# Shaping a nanobody against a DUF3127 protein

The target is a DUF3127 domain-containing protein from Deinococcales, possibly one domain of it.

Target sequence: MFGLFGRKKTAANPYVKQEDSQTFRVRVRTLRHGDVVEFRFTKAAHIGVDEGGGYLFRKPVVSSEHFDRGELVVRFDARYNVTATEGEGVEFIPVSEWV

Starting nanobody: QVQLVESGGGLVQAGGSLRLSCAVSGRTFSINFVGWFRQAPGKEREFVATILLRKDKALYADSVKGRFTISRDTAKNMVFLQMNSLKIEDTALYYCAVNLSKPENVPLDDFDYDYWGQGTQVTVSS

Modelled complex:
Amino acid sequence: MFGLFGRKKTAANPYVKQEDSQTFRVRVRTLRHGDVVEFRFTKAAHIGVDEGGGYLFRKPVVSSEHFDRGELVVRFDARYNVTATEGEGVEFIPVSEWV
Amino acid sequence: QVQLVESGGGLVQAGGSLRLSCAVSGRTFSINFVGWFRQAPGKEREFVATILLRKDKALYADSVKGRFTISRDTAKNMVFLQMNSLKIEDTALYYCAVNLSKPENVPLDDFDYDYWGQGTQVTVSS
């Protein structure tokens, strides 16, 4: 009916989409030319141990359209909840804006 | 559907130069990237360099930047890797490989490449 409740807590992280128990997706935009690059990664294929018993995914970005350079990092706690998204030369695109 | 043959490997002294060739045949019209990878004994295969054929634009691993140059001869469907200032650490079996998709990120990992050559050995002596 009518939702008078303010915003609900939606996702624990607006920038990382979990597709199943093993698979995550992110999209970033390069700062120089605005090239969009998507990465799909899994728990098995990537991960260094982060401080405090968590995990991280680190990926160099070089867009194929303009060779814009950057780097992204997604950090996780021990239960694979996302705790940080960090970009250099790129910015994360909120999942709500993906087309 | 695409065949790749590397050549030009051999024994060279540290500080020397060598040029590798990758002859590409078959259905070459769909190739987007041609890359060079290398594998030393007991190590995983690692990225060296790649070129986006449509734009003639190259990317290099940090360990070879400034020493290696990737280029191509479109008339002969050949890609080259000019290796200068060679170091003992450059000793490896060198592979060329092709990417047929149009990836959004420049393909930096061996699983991003669809067809591979047999490799050519480069040995750098002191």

The site spans the target's strand residues Val36 to Phe39, Phe57, Lys59, Pro60, Val62, Ser63, Phe67 and Arg69, the Ser64 to His66 loop, and helical His46. All structures and outcomes here are computed predictions, not measurements.

Numbering is sequential along each chain. Mutated residues are always the nanobody's, and the residues they contact are the target's. Each trial is compared with the working design, the best so far, which changes only where stated.

## 1. What comes of tyrosine in place of Leu59 and arginine in place of Leu108?

Leu59, in CDR2, rests on Val62, while Leu108, in CDR3, grazes Pro60. The variant ranks far worse. No reliable pose emerges, so contacts cannot explain the loss.

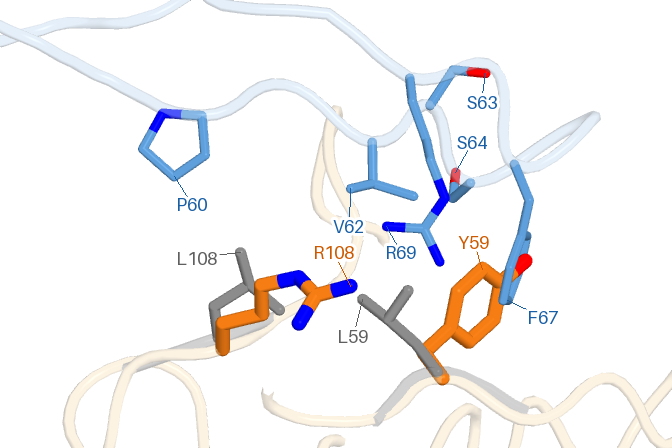
Tyr59 and Arg108, overlaid on the earlier pose near target Pro60 and Val62, with old side chains gray, new ones orange and target residues blue. In every panel, a dashed line is a polar contact in that particular model; the text goes by what most predictions agree on, which may be fewer bonds.

## 2. How do isoleucine in place of Glu104 and glycine in place of Val106 fare?

Glu104 touches Val37 and hydrogen-bonds to Glu38 and Ser64. Val106 pairs backbones with Val62 and contacts Val62, Ser64 and Phe67. Predicted binding is reduced. The pose shifts and both positions lose their hydrogen bonds, suggesting they anchor CDR3.

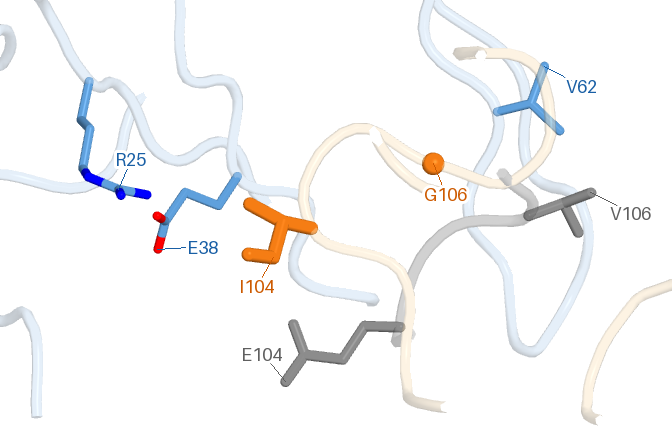
Ile104 and Gly106 near target Glu38 and Val62, with the old binder overlaid on the new pose.

## 3. What about arginine in place of Lys102 and tyrosine in place of Asn105?

Lys102 has no stable contact. Asn105 lies against Val37 and Phe39 and hydrogen-bonds to Val62's backbone. The predicted gain is large, and this becomes the working design. Arg102 stays free, while Tyr105 keeps the packing without that bond. A ring plausibly suits this hydrophobic patch, though neither mutation is tested alone.

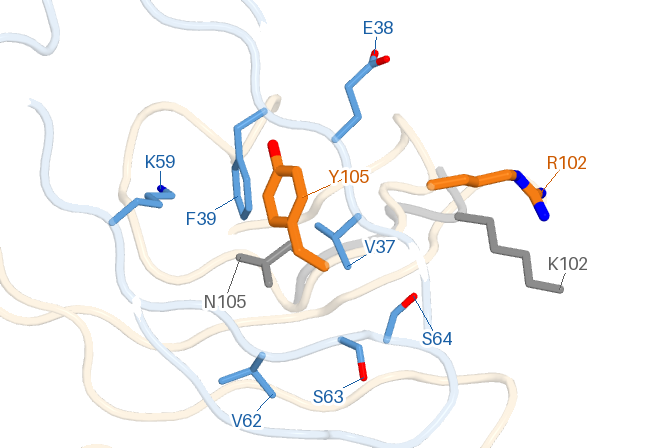
Tyr105 and Arg102, with target Val37, Phe39 and Val62.

## 4. What follows from isoleucine in place of Pro103 and threonine in place of Glu104?

Both original residues hydrogen-bond to Ser64 through their backbones, and Glu104 touches Val37. The modelled interface improves, and both mutations are carried forward. Those contacts persist, and Thr104 restores a bond to Glu38's backbone. Its hydroxyl and methyl may suit this partly polar spot.

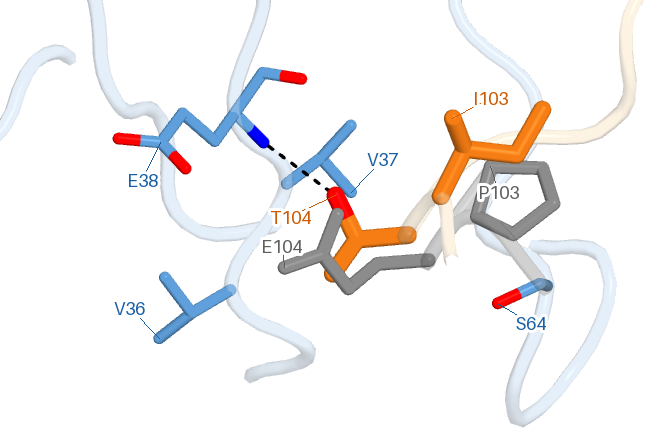
Thr104 and Ile103, with target Val37, Glu38 and Ser64.

## 5. How about tyrosine in place of Phe33 and isoleucine in place of Leu52?

Phe33, in CDR1, brushes Ser64, and Leu52 leans on Phe67. This pair scores below the working design. Both contacts survive, but the nanobody's Lys55 and Ile103 lose hydrogen bonds and Val106 leaves Phe67, suggesting disturbed neighbours.

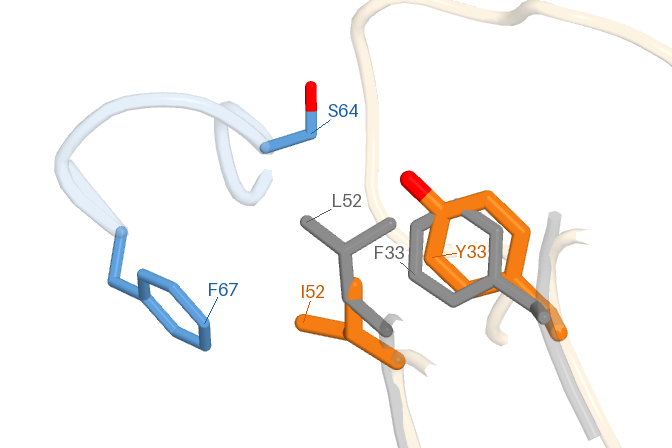
Ile52 and Tyr33, with target Ser64 and Phe67.

## 6. What do serine in place of Phe33, serine in place of Thr104 and proline in place of Leu108 do?

Phe33 grazes Ser64, Thr104 engages Val37, Glu38 and Ser64, and Leu108 now rests on Pro60. A large predicted loss follows. The pose moves, Ser33 and Pro108 make no lasting contact, and Ser104 loses the hydrogen bonds. Trimming three side chains may remove too much support.

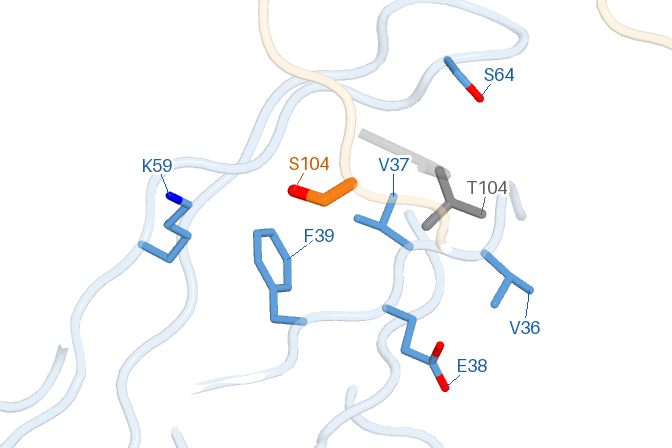
Ser104, with target Val37, Glu38 and Ser64.

## 7. What happens with aspartate in place of Thr104 and asparagine in place of Tyr105?

Thr104 meets Val37, Glu38 and Ser64, while Tyr105 covers Val37 and Phe39. The modelled interface deteriorates sharply. Every contact remains, and Asn105 adds a bond to Val62's backbone, so contacts alone don't explain it. The missing ring, or negative charge near Glu38, may be costly.

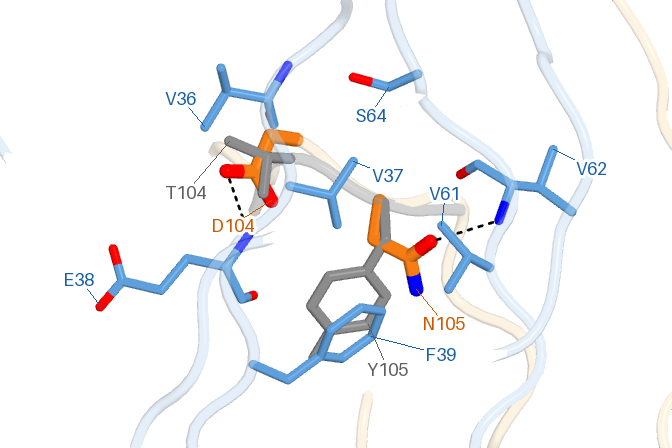
Asp104 and Asn105, with target Val37, Glu38, Phe39 and Val62.

## 8. How do glutamine in place of Phe33 and methionine in place of Thr104 compare?

Phe33 skims Ser64, and Thr104 contacts Val37, Glu38 and Ser64. They rank far worse. Gln33 has no stable partner, and Met104 keeps only its backbone bonds to Ser64. A long side chain without a hydroxyl probably fits poorly here.

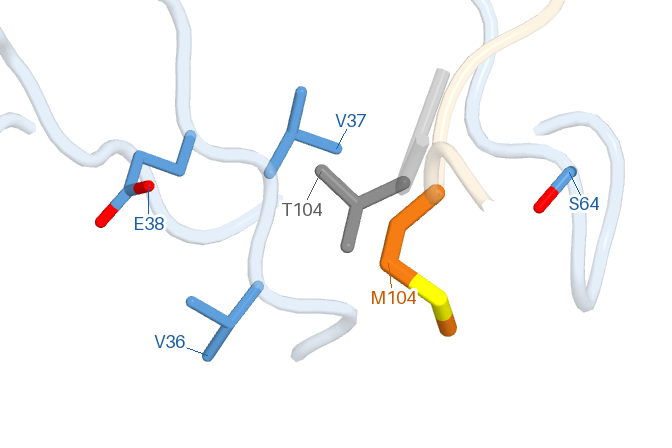
Met104, with target Val37, Glu38 and Ser64.

## 9. What of glutamate in place of Lys57, leucine in place of Val106 and tryptophan in place of Asp109?

Lys57 touches Phe67, Val106 contacts Val62 and Phe67, and Asp109 forms a salt bridge with target Lys59. Predicted binding is greatly reduced. Glu57 still touches Phe67, Leu106 adds Ser64, and Trp109 spreads over target His46, Phe57, Lys59 and Pro60. That packing apparently cannot offset the lost salt bridges of Asp109 and nanobody Lys55, and CDR2's reduced contact with Phe67.

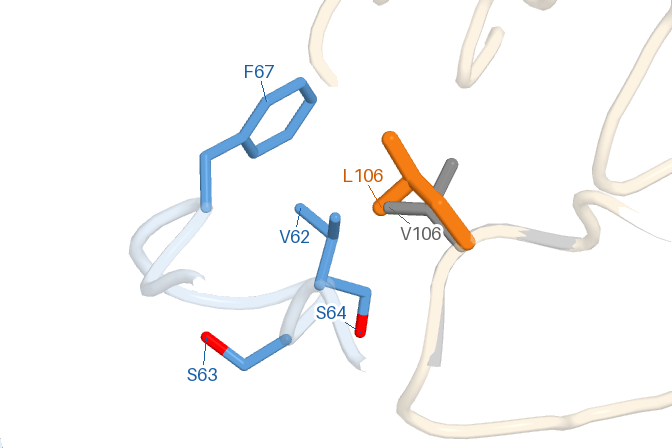
Leu106, with target Val62, Ser64 and Phe67.

## 10. Where do leucine in place of Asn99, serine in place of Ile103 and tyrosine in place of Phe111 lead?

Asn99 has no regular partner, Ile103's backbone bonds to Ser64, and Phe111 brushes Ala45 and His46. The trio scores above the working design and replaces it. Leu99 stays off the target, Ser103 keeps the bond, and Tyr111 settles against His46. That ring contact may help, but no variant isolates it.

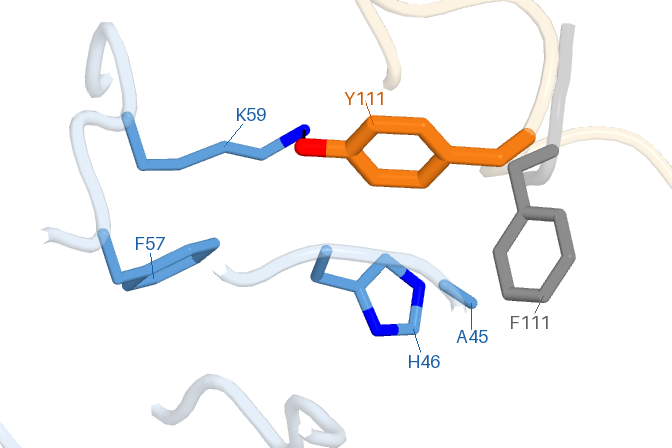
Tyr111, with target Ala45 and His46.

## 11. What results from aspartate in place of Leu59, leucine in place of Ser103 and tyrosine in place of Val106?

Leu59 and Val106 both touch Val62 and Phe67, and Ser103 bonds to Ser64. The result is a predicted loss. Asp59 trades Val62 for a salt bridge with Arg69, Leu103 keeps the bond, and Tyr106 also reaches Ser63 and Ser64. Nanobody Leu52 leaves Phe67, so charge and bulk may disrupt this hydrophobic cluster.

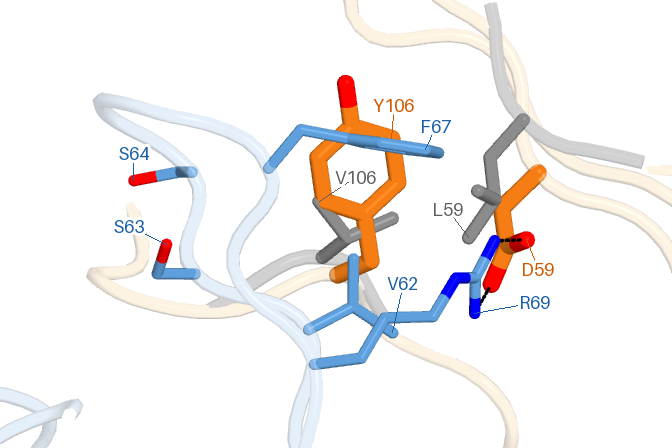
Tyr106 and Asp59, with target Val62, Phe67 and Arg69.

## 12. How do tyrosine in place of Lys57, phenylalanine in place of Tyr105 and histidine in place of Leu108 perform?

The originals touch Phe67, the Val37 and Phe39 patch, and Pro60, respectively. The modelled interface deteriorates. Each replacement keeps those partners, but nanobody Leu59 loses Val62 and Phe67, which may be the cost.

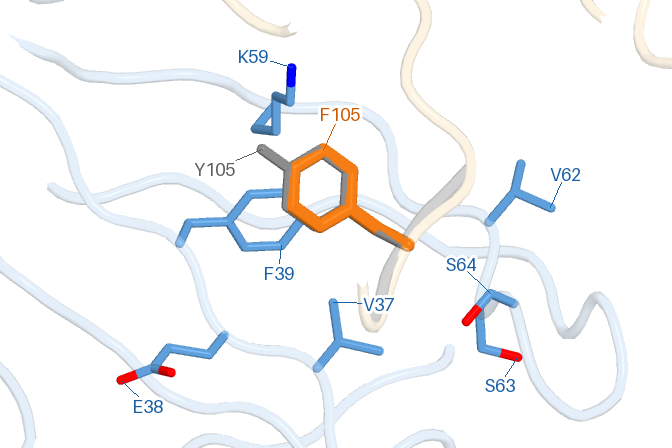
Phe105, with target Val37 and Phe39.

## 13. What about lysine in place of Ser103 and asparagine in place of Asp112?

Ser103's backbone bonds to Ser64, and Asp112 pairs with target Lys59. Predicted binding is essentially unchanged, so the working design stays. Lys103 keeps the bond, while Asn112 loses the salt bridge, which may be dispensable while Asp109 serves the same lysine.

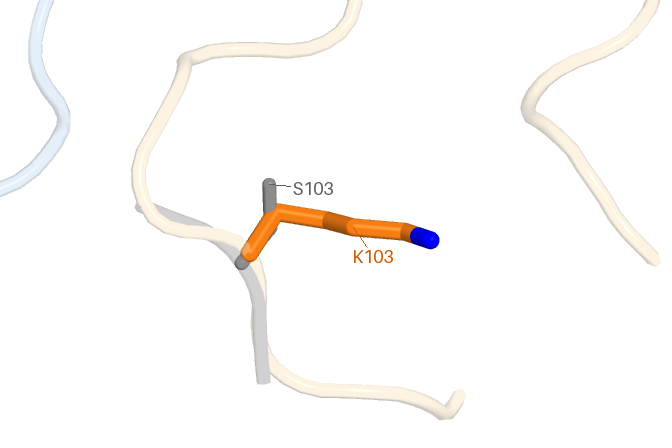
Lys103, with no target residue close enough to draw.

## 14. What comes of arginine in place of Leu52 and leucine in place of Val106?

Both originals lie against Phe67, and Val106 also holds Val62. This variant ranks far worse. Arg52 exchanges Phe67 for packing and a hydrogen bond at Ser64, which Leu106 also reaches. Lost hydrophobic contact or crowding could be responsible.

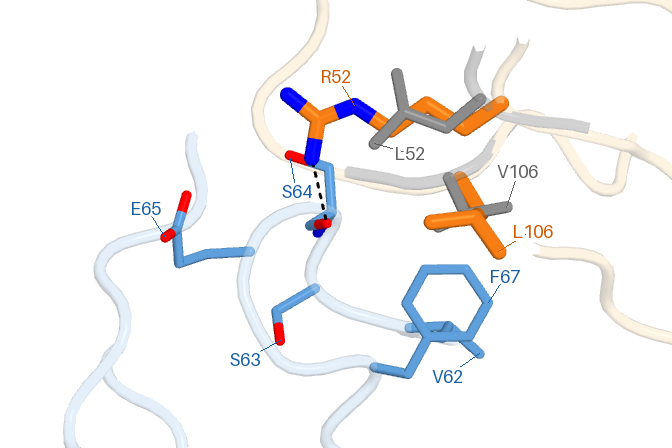
Leu106 and Arg52, with target Val62, Ser64 and Phe67.

## 15. How do glycine in place of Asp56 and glutamine in place of Tyr105 fare?

Asp56 makes no lasting contact, while Tyr105 covers Val37 and Phe39. Predicted binding is reduced. Gly56 remains free and Gln105 touches only Phe39, suggesting that an amide covers the patch less well.

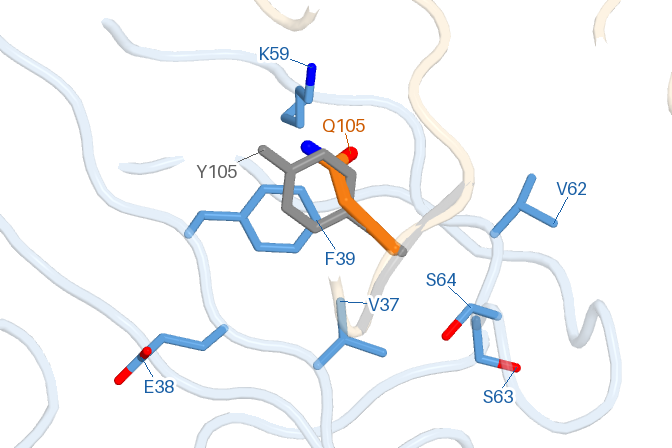
Gln105, with target Val37 and Phe39.

## 16. What follows from proline in place of Ser103 and asparagine in place of Tyr105?

Ser103 bonds to Ser64, and Tyr105 rests on Val37 and Phe39. The pair scores far below the working design. These contacts persist and Asn105 bonds to Val62's backbone, but Asp112 loses its salt bridge. As in trial 7, the missing ring is a likely cause.

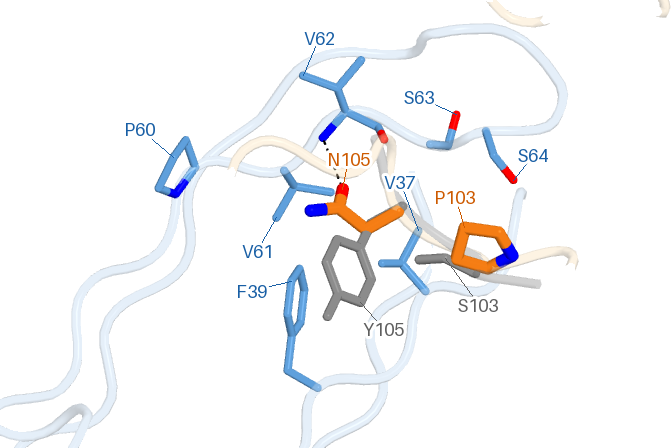
Asn105 and Pro103, with target Val37, Phe39, Val62 and Ser64.

## What does this target want from a binder?

The best design comes from trial 10 and ranks far better than the start, with a confidently predicted interface. It carries Leu99, Arg102, Ser103, Thr104, Tyr105 and Tyr111.

Final nanobody: QVQLVESGGGLVQAGGSLRLSCAVSGRTFSINFVGWFRQAPGKEREFVATILLRKDKALYADSVKGRFTISRDTAKNMVFLQMNSLKIEDTALYYCAVLLSRSTYVPLDDYDYDYWGQGTQVTVSS

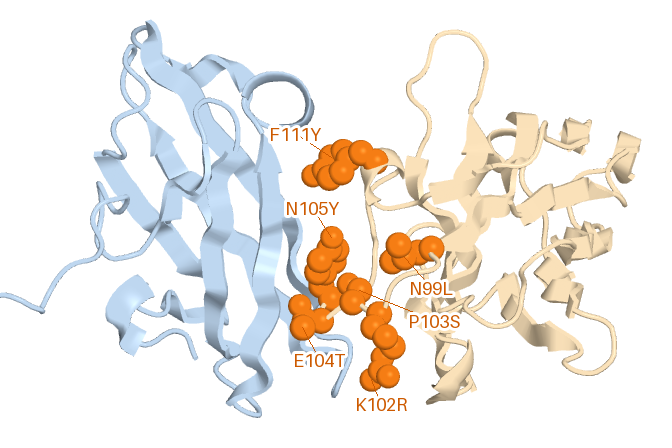
The final complex, target pale blue and nanobody pale orange, with mutated side chains as orange spheres.

The predictions favor a CDR3 whose backbone bonds to target Ser64 and Val62 through positions 103, 104 and 106. Position 103 appears tolerant of different side chains. The preferred residues are threonine at 104 beside target Val37 and Glu38, tyrosine at 105 over Val37 and Phe39, and compact valine at 106.

Around this core, they favor nanobody Leu52 and Leu59 on target Phe67, Leu108 on Pro60 and Tyr111 on His46, with salt bridges from Lys55 to target Glu65 and Asp109 to target Lys59.

They disfavor amides at 105, glycine or larger residues at 106, charges at 52 or 59, and replacing Phe33. Because mutations always come in groups, these single-position preferences remain inferences.